Interviewer: A lone phenylalanine stands out among the aliphatic and polar residues on this copper-binding protein's strands. That protein is our target, and we start from a helical, 93-residue minibinder.

Target: MINTIQAHVIGASRYSMDNGVKGAKVTIMQPSAQDNENQLGNQVSTMSAPYEILDQLHAFAPHMPCPLELDIEFRASGGKATMHVLAARKPSATGGQQQPASNGDKK

Starting binder: GSFDDFVEKVLDSLLDRLERELSKYPDKQFKELRKFVKVQLKELKDAANSKDYKGKEPKIRELIEDLRQIINIFIQNAVRDDRERRRRRRRRR

This is the structural model for those sequences.
């Protein structure tokens, strides 16, 4: 099952090891929970992702940290819980971007 | 007063927060989060009740923080989506 979230993506990196293992990591931030007196500012989370996720993130790099829409699934391994990013794109809530002429071909 | 009592209190708080926020939204939107969290809460209870829980304490604390972060991300997203839905409903008739 895929969940879609919006998060401020700080950055991402990928790796390719000699044994053929490939992957990526996507780092996000979010405001601390208001009811957590032991946290201030923003909290950072690192998620796993396929090697190819950087292809989807490349165009956003000059704007990071920026909000992106992420498709994720939950992962649990070795007593840790994390999220795995499957896809990334611009947030869908961009109002006013609709063009009046569809054959005008604006994006 | 023991570590297992601390874990139980934290689990109750996490579940209460999750259910409070999820009651406002369609069940399907958070079905996988609920399922995932419930599985992880069982693992936390089992670890906290084990005979060698002191050797497991760092992992237990780490998993609690993992779940807090994940739950918080989904709550913040739900609040944002609800605000946008309310704005759109006020425009539609």
């Amino acid at each position: 099952m895929i969940n879609t979230i919006q998060a401020h993506v700080i950055g991402a990196s990928r790796y390719s090891m000699d044994n053929g293992v490939k992957g990526a990591k996507v780092t996000i931030m979010q405001p601390s929970a208001q009811d957590n007196e032991n946290q201030l500012g923003n909290q950072v989370s690192t998620m796993s992702a396929p090697y190819e996720i950087l292809d989807q993130l490349h165009a956003f790099a000059p704007h990071m940290p920026c909000p992106l829409e992420l498709d994720i699934e939950f992962r649990a391994s070795g007593g840790k819980a994390t999220m795995h990013v499957l896809a990334a794109r611009k947030p869908s809530a961009t109002g006013g971007q609709q063009q009046p002429a569809s054959n005008g071909d604006k994006k | 007063g023991s570590f297992d009592d601390f874990v139980e209190k934290v689990l109750d708080s996490l579940l209460d927060r999750l259910e409070r926020e999820l009651s406002k939204y369609p069940d399907k939107q958070f079905k996988e989060l609920r399922k995932f969290v419930k599985v992880q809460l069982k693992e936390l209870k089992d670890a906290a009740n084990s005979k060698d829980y002191k050797g497991k304490e760092p992992k237990i604390r780490e998993l609690i923080e993992d779940l807090r972060q994940i739950i918080n991300i989904f709550i913040q997203n739900a609040v944002r989506d609800d605000r946008e839905r309310r704005r759109r409903r006020r425009r539609r008739r």

What sits against that ring?

Designer: It is the target's Phe74, met by binder Leu33 and Phe36 from helix 2, and Ile70 and the binder's own Phe74 from helix 3. Every structure and outcome here is predicted by computer, with nothing measured at the bench.

Interviewer: Each round edits the working design, the best binder so far. What does E32W+N72Q do?

Designer: Computed binding goes down sharply. Binder Glu32 lay against target Met1, and Asn72 hydrogen-bonded to the target's Pro31 backbone. Both replacements are larger and may not fit, but the variant has no reliable pose to inspect.

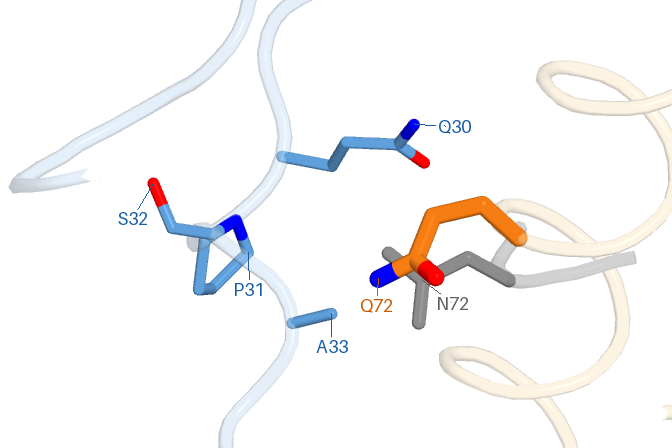
N72Q near target Gln30, Pro31 and Ala33, with the old side chain gray, the new one orange and target residues blue. Throughout, dashed lines are the polar contacts of just the one model drawn; some don't hold up in repeat predictions, and the text doesn't count them.

Interviewer: And E65L+F74I?

Designer: That is expected to reduce affinity greatly, and the binder's placement becomes uncertain. Its Glu65 only grazed the target, whereas its Phe74 packed against target Asn3, Ile5, Ile72 and Phe74. Isoleucine probably cannot cover that patch.

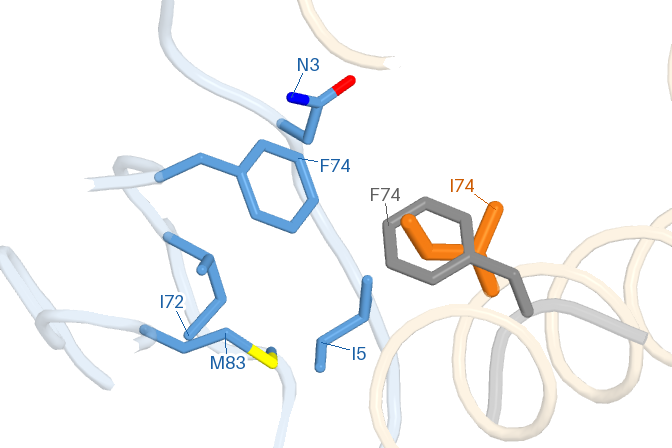
F74I beside target Asn3, Ile5, Ile72 and Phe74.

Interviewer: What about K59I+I73Q?

Designer: Computed binding falls steeply, with no dependable pose. Binder Lys59 was peripheral, but Ile73 rested on target Ile28 and Gln30. Burying a polar amide there may be costly.

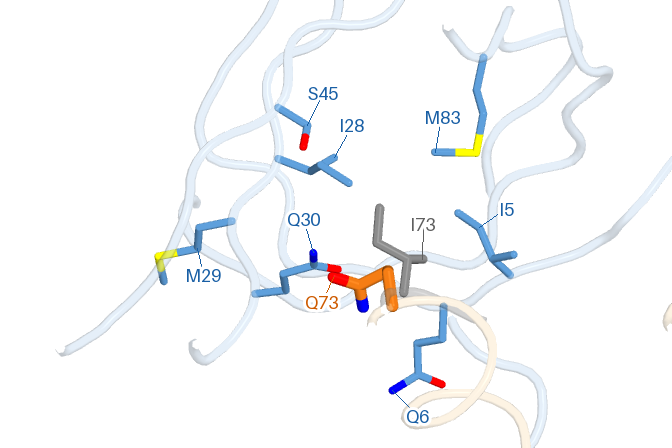
I73Q overlaid on the earlier pose, near target Ile28 and Gln30.

Interviewer: How does L67A+F74L fare?

Designer: Expected affinity is much lower, and no clear docking emerges. Binder Leu67 hardly reached the target, though trimming it could loosen the fold. At 74, leucine keeps the hydrophobicity but lacks the flat ring, which may matter.

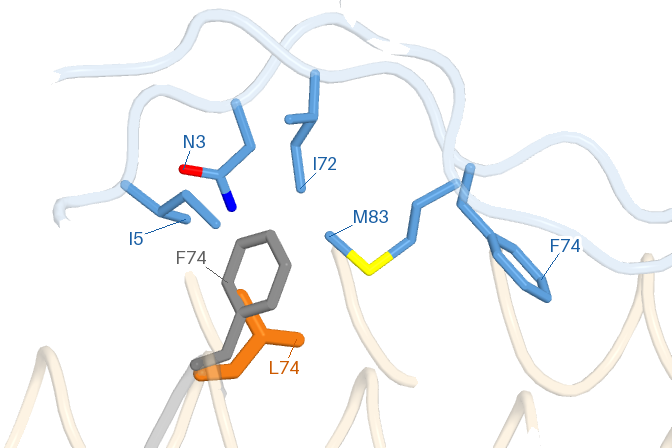
F74L beside target Ile5, Ile72 and Phe74.

Interviewer: Next, E65R+N77V?

Designer: Computed binding goes far down, leaving the pose unresolved. Binder Asn77 packed on target Ile5 and hydrogen-bonded to the Gln6 backbone. Valine's side chain cannot make such a bond, although the charge reversal at 65 may contribute.

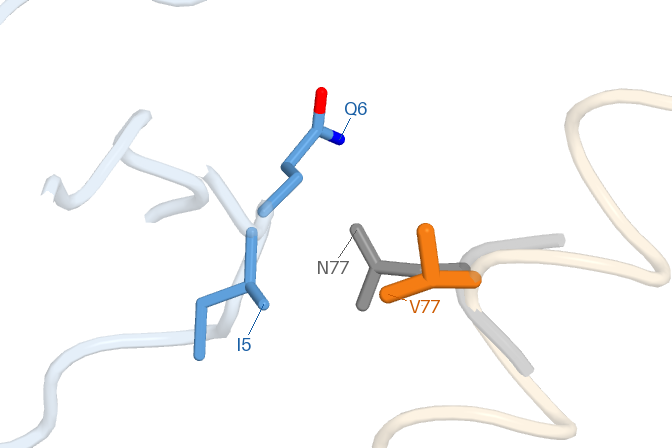
N77V overlaid on the earlier pose, near target Ile5 and Gln6.

Interviewer: What happens with Q69F+I73L?

Designer: The pair is expected to enhance affinity and enters the working design. Binder Phe69 gives up glutamine's hydrogen bond to target Ser45 but spreads across Ile28, Gln30, Gln43, Val44 and Ser45. Leu73 trades target Ile28 for Ile5 and Met83, while binder Asn72 moves its hydrogen bond from target Pro31 to Gln30. Broader packing plausibly explains the gain, though neither edit is tested alone.

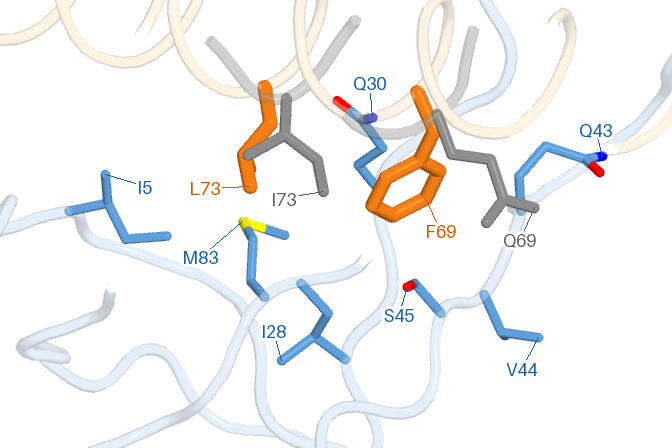
Q69F+I73L among target Ile5, Ile28, Gln30, Val44 and Met83.

Interviewer: And E32V+I70V+L73V+R88D?

Designer: Computed binding goes down. Binder Val32 adds contact with target Phe74, and 88 stays marginal. However, Val70 loses target Ala81 and Val73 loses Met83, suggesting that valine is too short at these central positions.

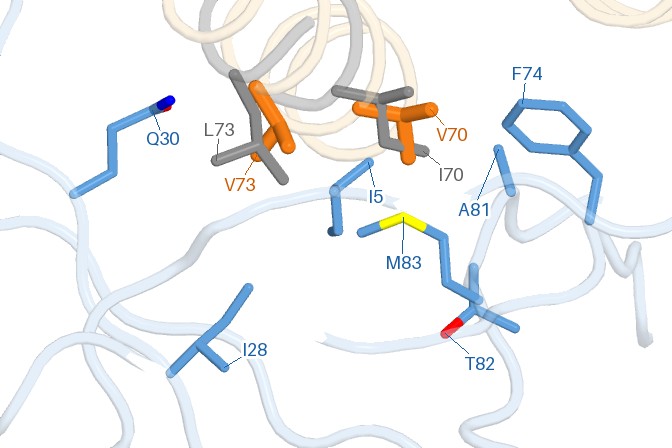
I70V+L73V near target Ile5, Ala81 and Met83.

Interviewer: What comes of N72L+N77S?

Designer: A large drop in expected affinity, with no trustworthy pose. The binder's two asparagines hydrogen-bonded to target Gln30 and the Gln6 backbone. Leucine has no polar group to offer, and serine may not reach.

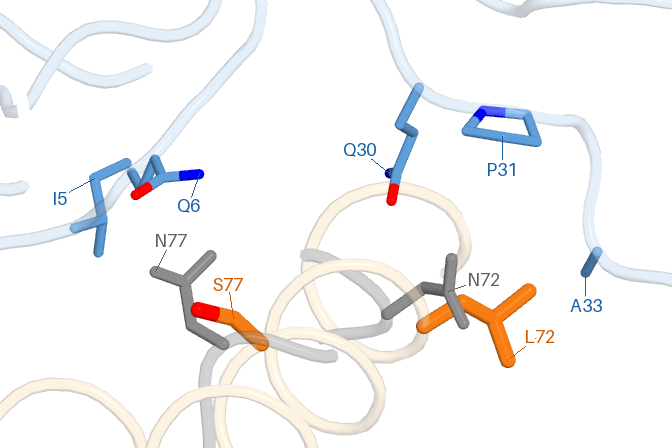
N72L+N77S overlaid on the earlier pose, near target Gln6 and Gln30.

Interviewer: Take L33A+L67M+F69V+F74A.

Designer: Computed binding plunges, and the complex is poorly defined. Binder Leu33 and Phe74 both met the target's Phe74, while Phe69 covered the patch around its Val44. Shrinking all three presumably strips away too much hydrophobic surface.

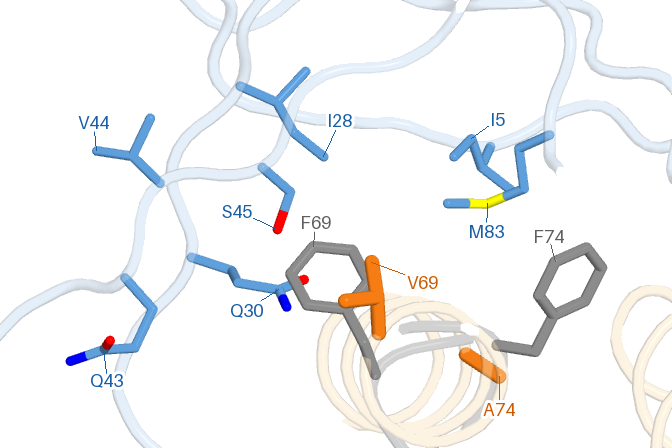
F69V+F74A with target Ile5, Ile28, Val44 and Met83.

Interviewer: How about E32S+E43M?

Designer: Computed binding goes up, and both edits carry forward. Binder Ser32 keeps the contact with target Met1 and adds a hydrogen bond to Asn3. Met43 reaches target Gly79, where glutamate had no lasting contact. Either could be helping helix 2 settle.

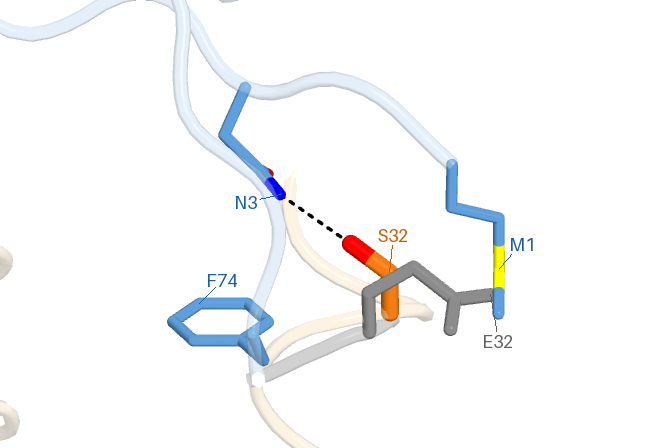
E32S beside target Met1, Asn3 and Phe74.

Interviewer: And L63T+F69Q?

Designer: These are expected to reduce affinity substantially. Binder Thr63 swaps packing on target Gly79 and Lys80 for a hydrogen bond to the Gly79 backbone. Gln69 hydrogen-bonds to target Gln30 but loses the ring's broad packing, the likelier cost.

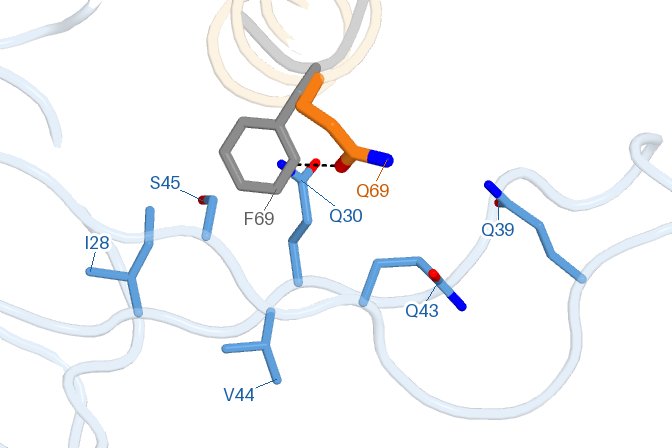
F69Q near target Ile28, Gln30, Val44 and Ser45.

Interviewer: What does D66Q+L73H give?

Designer: Much weaker computed binding, without a credible pose. Binder Asp66 formed a salt bridge with target Lys80, which neutral glutamine cannot. Histidine, being polar, may also sit poorly against target Ile5 and Met83, where Leu73 packed.

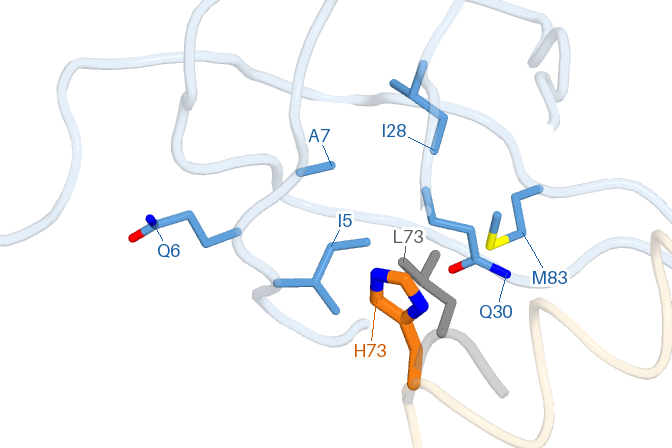
L73H among target Ile5, Gln30 and Met83.

Interviewer: Then Q40P+R88K?

Designer: Expected affinity drops heavily. Binder Pro40 now touches target Phe74, and Lys88 trades packing on target Gly95 for a hydrogen bond to the Thr94 backbone. But the pose shifts, pulling binder Ser32 and Leu33 off their partners. Proline may distort helix 2.

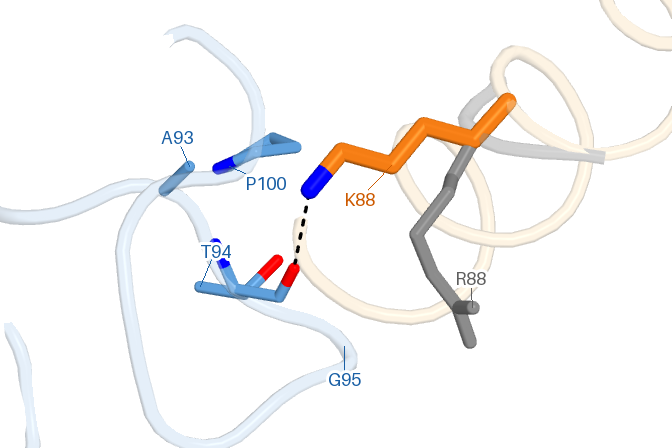
R88K near target Thr94 and Gly95.

Interviewer: What about F6Y+Q29N+Q40V+L63T?

Designer: Together they are expected to enhance affinity, so the working design takes all four. Binder Tyr6 and Asn29 make no sustained target contact. Val40 packs on target Ala81, which glutamine merely brushed, and Thr63 hydrogen-bonds to the Gly79 backbone while staying against Lys80. Binder Asp66 loses its salt bridge, so that appears dispensable. No single edit earns the credit, but Thr63 being tolerated points to F69Q as the earlier problem.

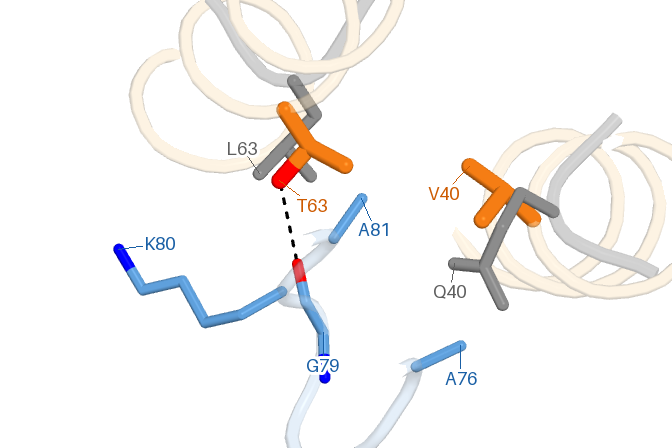
Q40V+L63T beside target Gly79, Lys80 and Ala81.

Interviewer: And F69Y+I70L?

Designer: Computed binding goes down a long way. Binder Tyr69 keeps the ring's contacts and adds a hydrogen bond to the target's Gln43 backbone. Leu70 holds target Phe74 and Met83 but loses Thr82. Such modest changes don't explain so large a fall.

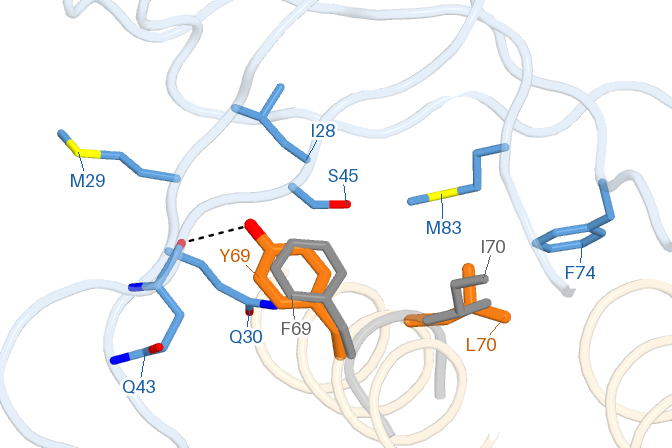
F69Y+I70L near target Gln30, Gln43, Phe74 and Met83.

Interviewer: How does F36L+F69S turn out?

Designer: It is expected to reduce affinity severely. Binder Leu36 retains target Phe74 but loses Arg75, Ala76 and Ala81, and Ser69 keeps only its backbone hydrogen bond to target Gln30. Both rings seem to supply coverage that these smaller residues lack.

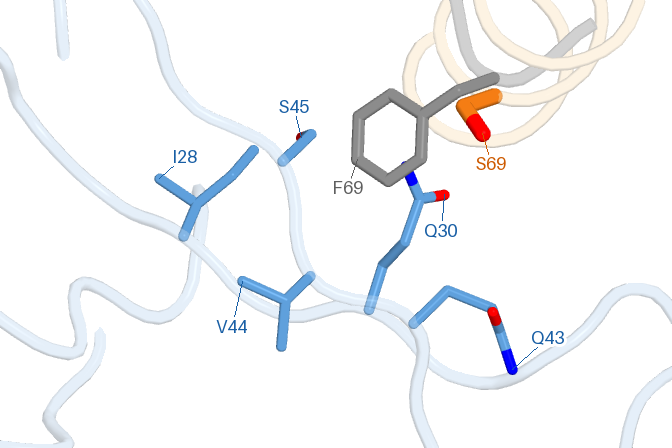
F69S near target Ile28, Gln30, Val44 and Ser45.

Interviewer: Consider F69H+I70W+R87K+R91L.

Designer: Computed binding sinks markedly. Binder His69 loses phenylalanine's packing despite having a ring, and bulky Trp70 gains target Ala81 but leaves Phe74. Binder Thr63 and Asn72 also lose their hydrogen bonds. Positions 87 and 91 scarcely meet the target, so I suspect the central edits.

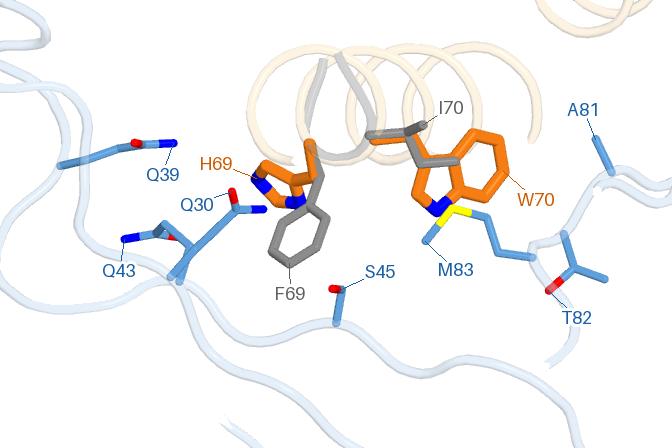
F69H+I70W near target Gln30, Ser45, Ala81 and Met83.

Interviewer: And F36L+M43E+D66H+N77Q?

Designer: Expected affinity is far lower. Binder Glu43 and His66 gain hydrogen bonds to the target's Gly79 and Ala81 backbones, respectively, and Gln77 keeps the one to Gln6. Yet Leu36 loses target Arg75 and Ala76, Glu43 loses Lys80, and Gln77 loses Ile5. The new bonds apparently cannot repay that packing.

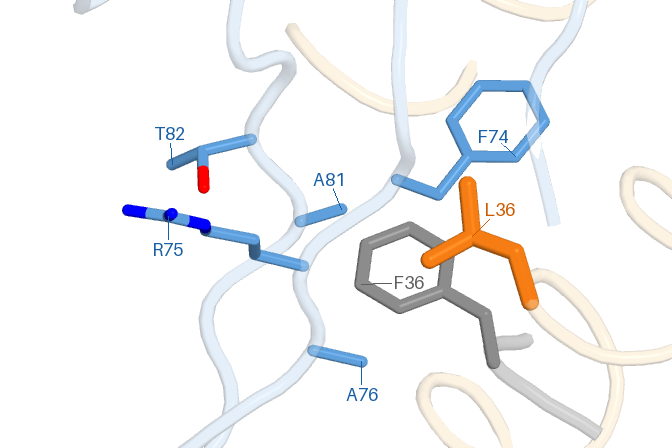
F36L beside target Phe74, Arg75, Ala76 and Ala81.

Interviewer: Which design comes out best?

Designer: The one combining Q69F+I73L, E32S+E43M and F6Y+Q29N+Q40V+L63T. Its computed binding is far above the start's, and its interface is confidently predicted.

Final binder: GSFDDYVEKVLDSLLDRLERELSKYPDKNFKSLRKFVKVVLKMLKDAANSKDYKGKEPKIRETIEDLRFIINLFIQNAVRDDRERRRRRRRRR

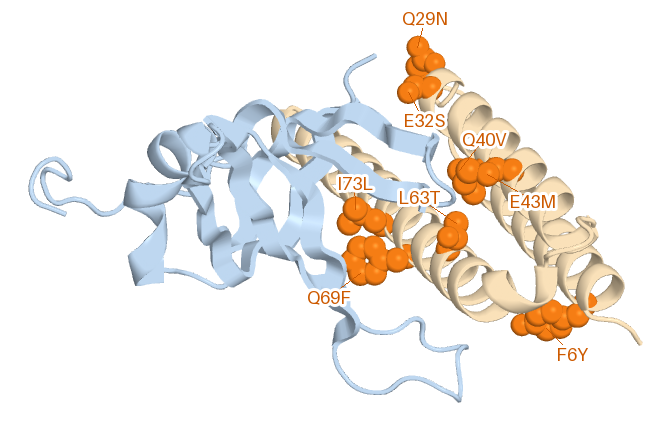
The final complex, with the target pale blue, the binder pale orange and side chains differing from the start as orange spheres.

Interviewer: So what does this target want from a binder?

Designer: The predictions favor broad hydrophobic coverage of its strands, though edits always come in groups, so individual roles are inferred. That means phenylalanine at binder 36 and 74, around the target's Phe74, and at 69, over its Ile28, Gln30 and Val44. Binder Leu33, Ile70 and Leu73 fill in between, with Val40 and Met43 covering target Gly79 to Ala81.

At the rim, they favor compact hydrogen-bonding side chains: binder Ser32 for target Asn3, Thr63 for Gly79, Asn72 for Gln30 and Asn77 for Gln6. They argue against replacing the three rings, shortening 70 or 73, putting polar residues at 73 or proline in helix 2, and giving up broad packing for an extra hydrogen bond.